# Editing a nanobody against the LexA repressor

The target is the LexA repressor from *Anaerostipes hadrus*: MLTPRTKDITIEHMNKAYQYIDEVIKERGYAPSVMDITKYLGYASKSSTHRILRMMEDEGMIILPKRNEGKIVIAKKDVKITKNGLEPNDKKV

The starting nanobody, numbered sequentially along its chain: QVQLQESGGGLVQPGGSLRLSCAASGSISEIFRMGWYRQAPGKQREQVATITNGGKIKYADSVKGRFTISRDNAKNTVYLQMNSLKPEDTAVYYCNAFARDSSRPLQYSWGQGTQVTVSS

Folding the sequences together gives this model.
């Protein structure tokens, strides 16, 4: 859980991951894997990546799928998440 | 920078109600989470209620069922409806936002606080 005392380096990594995830989705049409994010952040293990992704979700930056229900998505107020992934609300973007 | 302006504090009798508001302004790219913390004299600041951009809400156990957080995305404003107030709710209430602007890394922003006093 992210608190007001969270270290600046953790917040920097959250921002870096957010930008990377957004860029990959824009380029490819789908989110990067946990391994892709691990390599991008320079982490030695996926467990560190899972921790930072959960922190990002708790802060409202992303929405994490449960296993096999979808992909990582950037949280936006004009879209909703379903069991089948990201779907727009009926309003045009 | 994100700037936070609180309002709605005051003096109220036990059992009464107050509604706090916090409006966010400034160079805002995205606000991920907003919420309320409180600090009573001689105590550590504690989380009261938070709401994320996606609508995920968390409450402290001590306020569940009595306090309701809501957000008006069009106004970048968060509200805390406080019902059935008790003397132990007396504290300075601080608005907090976790947000991104176009010129700065992510960081927390804090309001200056608004006093809530529950007393006869």
């Amino acid at each position: 859980m992210l608190t007001p005392r969270t270290k600046d380096i953790t917040i920097e990594h959250m921002n870096k991951a957010y930008q990377y995830i957004d860029e990959v989705i824009k380029e490819r049409g789908y989110a990067p894997s946990v391994m892709d994010i691990t390599k991008y952040l320079g982490y030695a293990s996926k467990s560190s990546t899972h921790r930072i992704l959960r922190m990002m979700e708790d802060e409202g930056m992303i929405i994490l799928p449960k296993r096999n229900e979808g992909k990582i998505v950037i949280a936006k107020k004009d879209v909703k998440i379903t069991k089948n992934g990201l779907e727009p609300n009926d309003k045009k973007v | 920078q994100v700037q936070l302006q609180e309002s709605g504090g005051g003096l109220v009798q036990p059992g009464g109600s107050l509604r706090l508001s916090c409006a966010a302004s400034g160079s805002i790219s995205e606000i991920f989470r907003m919420g309320w913390y409180r600090q009573a004299p001689g105590k550590q600041r504690e989380q009261v209620a938070t709401i994320t951009n996606g609508g995920k809400i968390k409450y402290a156990d001590s306020v569940k069922g009595r306090f309701t957080i809501s957000r008006d995305n069009a106004k970048n404003t968060v509200y805390l409806q406080m019902n059935s107030l008790k003397p132990e709710d007396t504290a300075v209430y601080y608005c907090n936002a976790f947000a991104r602007d176009s010129s700065r890394p992510l960081q927390y922003s804090w309001g200056q606080g608004t006093q809530v006093t529950v007393s006869s």

The structures and binding effects described here, however plausible, are computed predictions, not measurements.

## Trial 1: proline in place of Leu106, arginine in place of Tyr108

Both residues lie in the nanobody's CDR3 loop, and neither has known contacts, because the starting design cannot be placed reliably on the target. The pair seems to diminish predicted affinity. The variant cannot be placed either, so the start remains the parent sequence, the best design so far.

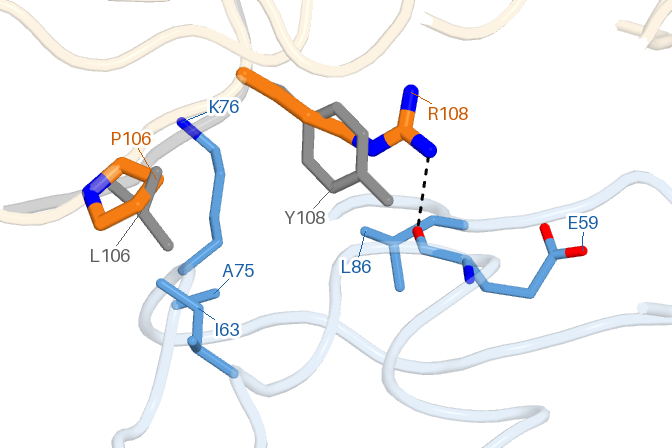
Pro106 and Arg108 near target Glu59, Ile63 and Ala75, with old side chains gray, new ones orange and target residues blue. These views use one predicted model apiece and draw its polar contacts as dashes; the text follows the consensus of the predictions, so the two can differ.

## Trial 2: leucine in place of Tyr108

Here Tyr108, with no established partner, changes alone. The thing to know about this edit is that it weakens the modelled interaction. Leucine lacks the ring and hydroxyl, but no dependable structure shows whether that is why.

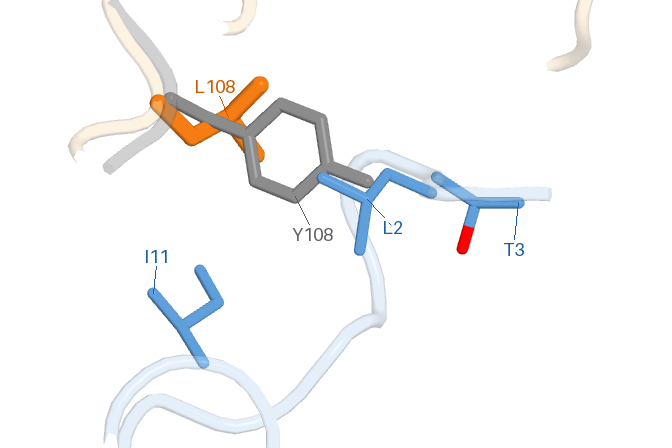
Leu108 with target Leu2, Thr3 and Ile11.

## Trial 3: leucine in place of Phe32, glutamine in place of Leu106

Phe32 sits in CDR1 and, like Leu106, has no assigned contacts. What these edits do, basically, is reduce predicted binding. One removes a ring and the other adds polarity, but the docking stays too uncertain to blame either.

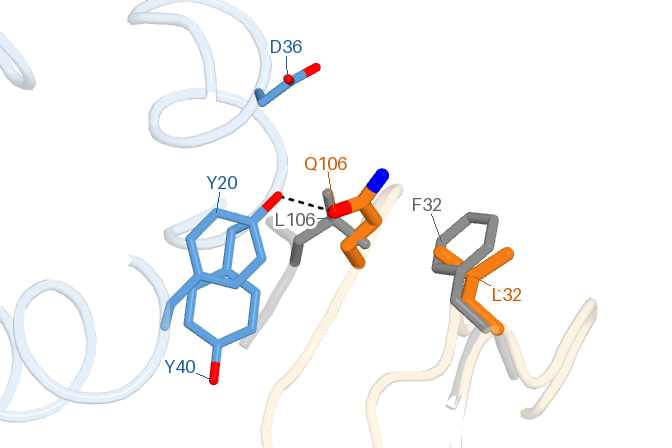
Leu32 and Gln106 with target Tyr20, Asp36 and Tyr40.

## Trial 4: valine in place of Phe98

Phe98 is a CDR3 aromatic whose partners are unknown. The short version for this edit: likely worse binding in the model. Valine offers less nonpolar surface, though no clear binding mode emerges to test that explanation.

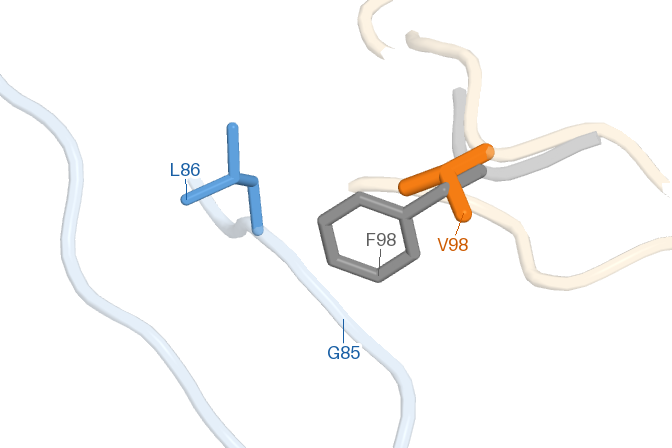
Val98 with target Gly85 and Leu86.

## Trial 5: valine in place of Tyr108

Tyr108, still without defined contacts, gives way to a small, branched side chain. The consequence is that computed binding worsens. The placement remains unresolved, but both aliphatic replacements suggest that hydrophobicity alone cannot stand in for this tyrosine.

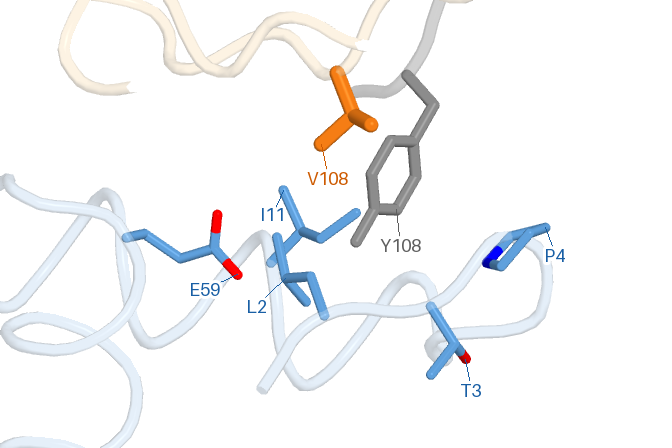
Val108 with target Leu2, Ile11 and Glu59.

## Trial 6: asparagine in place of both Leu106 and Tyr108

Two bulky CDR3 residues with no known partners become small and polar. The pair seems to lower predicted affinity. Again there is no trustworthy complex to explain it, and the parent sequence is still the start.

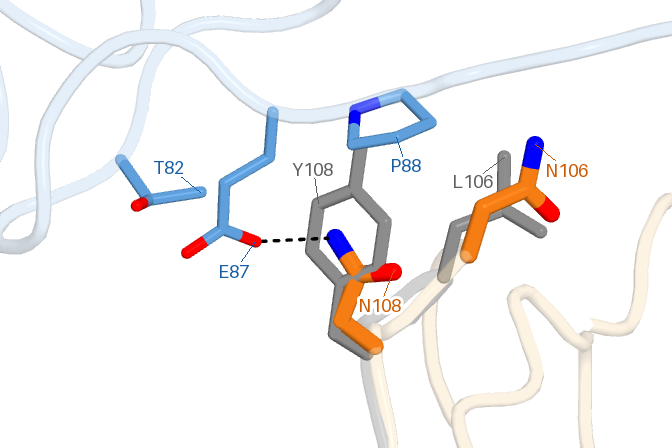
Asn106 and Asn108 with target Thr82, Glu87 and Pro88.

## Trial 7: isoleucine in place of Glu30

Glu30 is an acidic CDR1 residue with no identifiable contact. The thing to know about this edit is that it strengthens the predicted interaction. A credible pose appears, with Ile30 resting against target Lys76. Isoleucine may suit the hydrocarbon stem of that lysine, and losing a negative charge may ease the approach to a site containing target Asp58 and Glu59. This variant becomes the parent sequence.

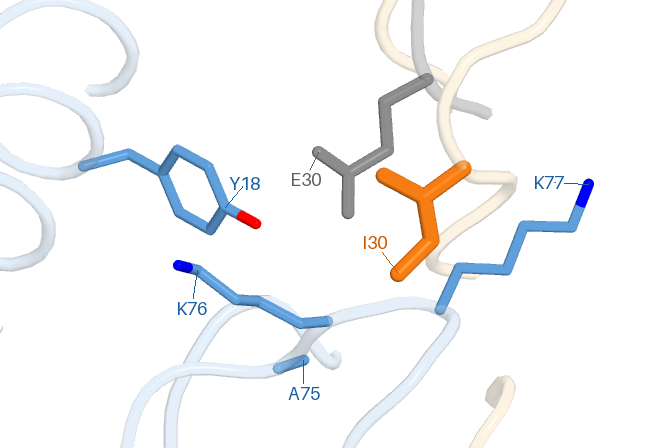
Ile30 with target Tyr18, Ala75, Lys76 and Lys77.

## Trial 8: glycine in place of Phe32, isoleucine in place of Arg104

In the parent sequence, Phe32 nestles against target Tyr18, Gly60, Met61 and Ala75, while Arg104 in CDR3 only grazes target Asn15. What these edits do, basically, is cut predicted binding sharply. The nanobody no longer docks convincingly. Stripping away the well-packed ring is the likelier cause, though the edits are not separated.

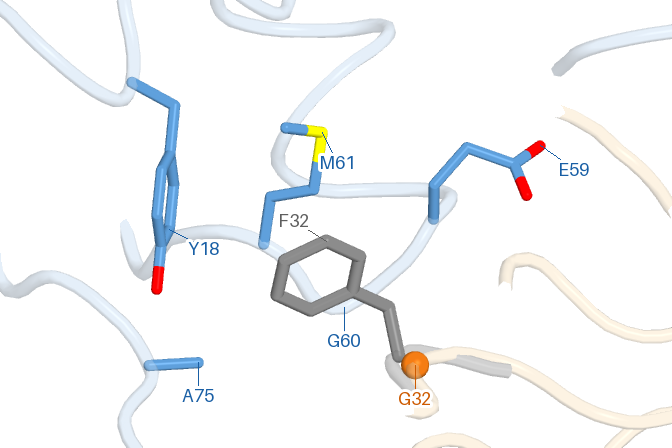
Gly32 with target Tyr18, Gly60, Met61 and Ala75.

## Trial 9: tyrosine in place of both Phe32 and Phe98

Phe32 occupies its patch around target Tyr18, and Phe98 lies against target Leu2, Met14, Glu59 and Met61. The short version for this pair: likely much worse binding in the model. No reliable pose survives. Each ring gains only a hydroxyl, so at least one site may lack room or a hydrogen-bond partner for it.

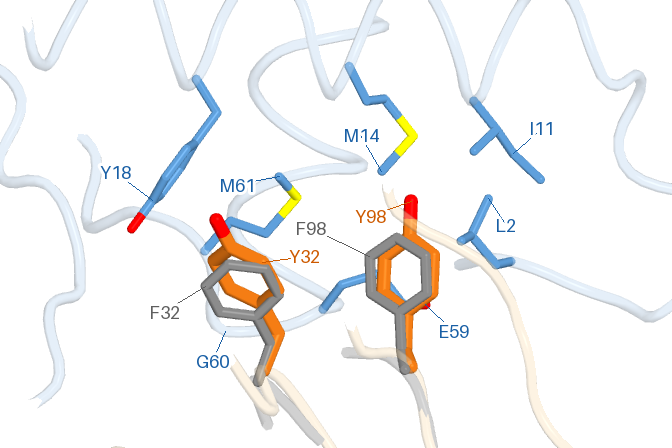
Tyr32 and Tyr98 with target Met14, Tyr18, Glu59 and Met61.

## Trial 10: leucine in place of Arg100, threonine in place of Arg104

Arg100, in CDR3, hydrogen-bonds to target Asn15 and leans on target Tyr18, while Arg104 brushes the same asparagine. With these edits, predicted binding roughly holds. Leu100 skims both target residues and Thr104 makes no lasting contact. A new salt bridge from nanobody Lys56 to target Asp58 may offset the losses. The parent sequence is unchanged.

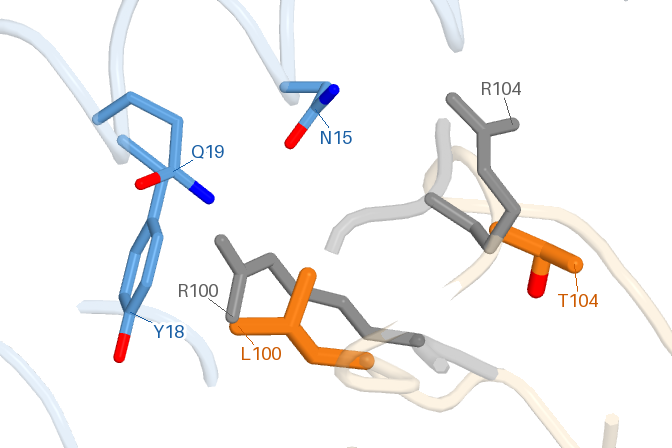
Leu100 and Thr104 with target Asn15, Tyr18 and Gln19.

## Trial 11: isoleucine in place of Asn53, glycine in place of Arg104

Asn53, in CDR2, makes only glancing contact with target Gly60 and Ala75, as Arg104 does with target Asn15. The pair seems to enhance predicted affinity greatly.

Ile53 remains peripheral, adding a light touch on target Lys77, while the Gly104 backbone hydrogen-bonds to target Asn15. Nanobody Phe98 and Tyr108 now reach target Ile11, and Arg100 reaches target Gln19, although Tyr108 loses a hydrogen bond to the target Leu2 backbone. Glycine's flexibility may let CDR3 settle against the helix, but neither edit is tested alone. Both join Ile30 in the parent sequence.

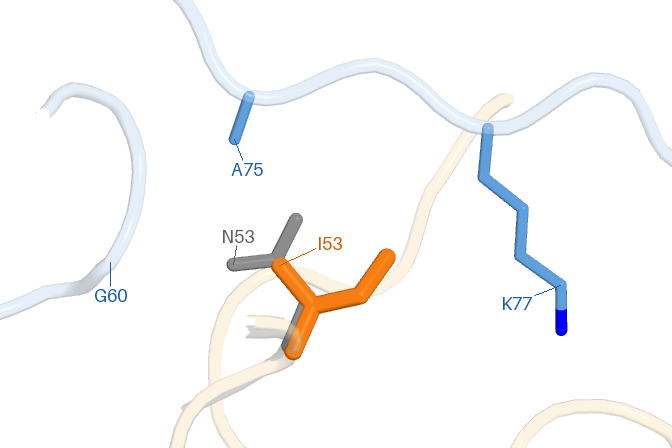
Ile53 with target Gly60, Ala75 and Lys77.

## Trial 12: aspartate in place of Phe32, phenylalanine in place of Arg33

Phe32 covers its largely nonpolar patch, and its CDR1 neighbor Arg33 lies along target Glu59, forming a salt bridge. The thing to know about these edits is that they severely weaken the modelled interaction. The pose becomes unreliable, plausibly because a negative charge replaces the ring just as the target's glutamate loses its positive partner.

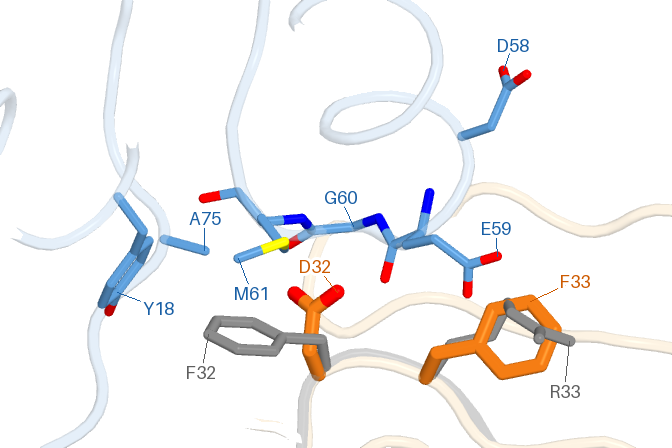
Asp32 and Phe33 with target Tyr18, Glu59 and Met61.

## Trial 13: glycine in place of Ser27, isoleucine in place of Phe32

Ser27, in CDR1, has no persistent contact, whereas Phe32 spans target Tyr18, Gly60, Met61 and Ala75. What this pair does, basically, is reduce predicted binding a great deal.

Gly27 stays clear of the target, and Ile32 keeps only target Gly60 and Met61. The nanobody shifts: Ile53 and Leu106 gain contacts, but Ile30 leaves target Lys76, Phe98 leaves target Ile11, and Arg100 loses its hydrogen bond to target Asn15. A branched side chain probably cannot cover the ring's footprint, though the glycine may contribute.

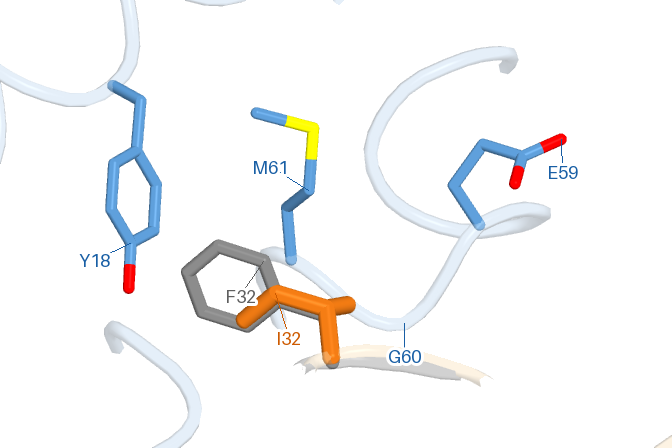
Ile32 with target Tyr18, Gly60 and Met61.

## Trial 14: leucine in place of Ile28, lysine in place of Leu106

Ile28, in CDR1, holds no steady contact, while Leu106 fits against target Ile11, Met14, Asn15 and Met61. The short version for these edits: likely far worse binding in the model. The nanobody docks differently, with Leu28 on target Glu12 and Lys106 on target Val93. Burying a charge in the leucine's mostly hydrophobic site would be costly, which may explain the move.

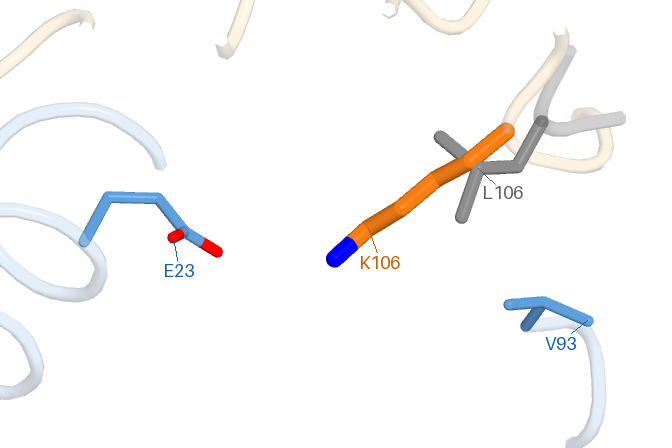
Lys106 with target Glu23 and Val93.

## Trial 15: glycine in place of both Ser29 and Arg33

Ser29, in CDR1, has no regular partner, and Arg33 pairs with target Glu59. Here computed binding worsens drastically. No dependable pose remains. The lost salt bridge is a natural suspect, although two glycines could also loosen the loop.

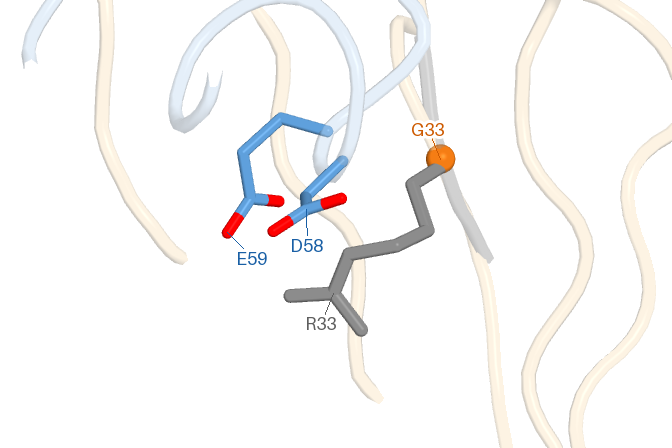
Gly33 with target Asp58 and Glu59.

## Trial 16: leucine in place of Arg33

Now Arg33, which both packs against target Glu59 and balances its charge, changes alone. This edit seems to diminish predicted affinity steeply. The complex again loses its defined arrangement, so replacing this arginine is enough to cause the damage. Leucine, like phenylalanine and glycine, cannot form the salt bridge, which is probably what matters.

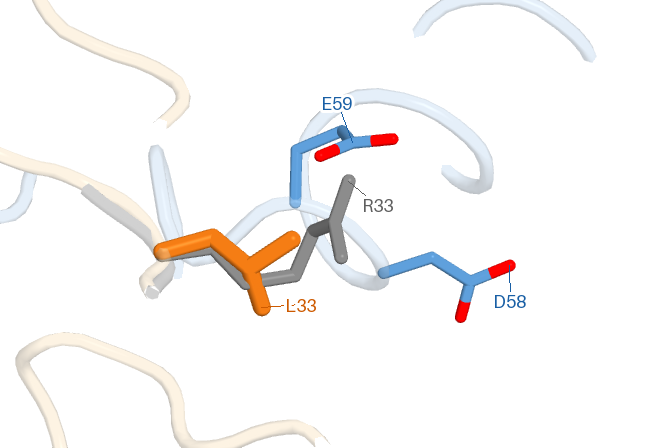
Leu33 with target Asp58 and Glu59.

## Trial 17: phenylalanine in place of Ile30, leucine in place of Arg100

Ile30 rests on target Lys76, while Arg100 hydrogen-bonds to target Asn15 and lies against target Tyr18 and Gln19. The thing to know about this pair is that it greatly weakens the predicted interaction.

Phe30 spreads across target Ala75, Lys76 and Lys77, but the pose shifts. Leu100 merely grazes target Asn15, and the Gly104 hydrogen bond disappears. Since Leu100 is tolerated in trial 10, the bulkier ring may be responsible, or Arg100 may matter more in this parent sequence.

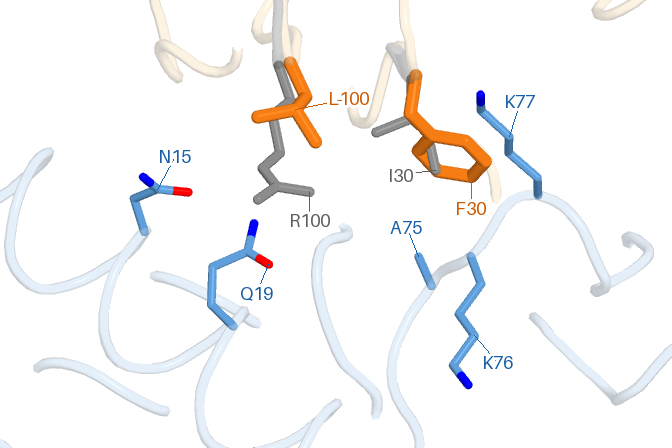
Phe30 and Leu100 with target Asn15, Gln19, Ala75, Lys76 and Lys77.

## The final design and what the target wants

The best design comes from trial 11 and carries Ile30, Ile53 and Gly104: QVQLQESGGGLVQPGGSLRLSCAASGSISIIFRMGWYRQAPGKQREQVATITIGGKIKYADSVKGRFTISRDNAKNTVYLQMNSLKPEDTAVYYCNAFARDSSGPLQYSWGQGTQVTVSS

Its predicted binding is far better than that of the start, with moderate confidence in the interface.

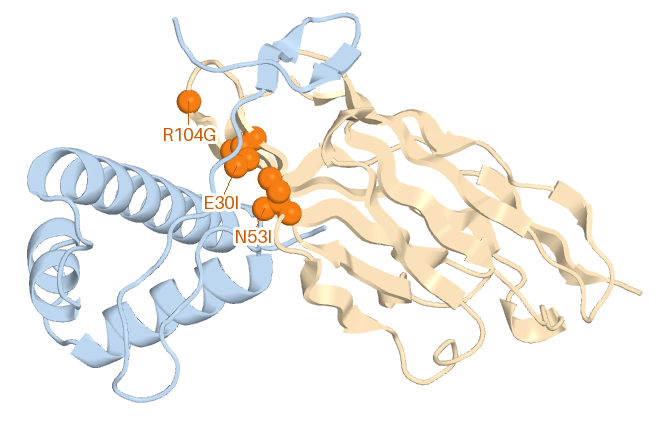
The final complex, with the target pale blue, the nanobody pale orange and side chains that differ from the start as orange spheres.

In CDR1, the predictions favor isoleucine at 30 against target Lys76, phenylalanine at 32 over target Tyr18, Gly60, Met61 and Ala75, and arginine at 33 paired with target Glu59. Ile30 and Arg33 are each supported by a single edit, whereas Phe32 only ever changes alongside another residue. In CDR2, Thr52 meets target Gly60, with Ile53 at the margin.

In CDR3, they favor hydrophobic Phe98 and Leu106 over target Ile11, Met14 and Met61, and Tyr108 packed on target Ile11 and hydrogen-bonded to target Glu59. Target Asn15 takes hydrogen bonds from Arg100 and from the backbone of a flexible Gly104.

The predictions argue against removing the positive charge at 33, shrinking the side chains at 32, 98 or 108, and bringing polar or charged groups to 32, 98 or 106.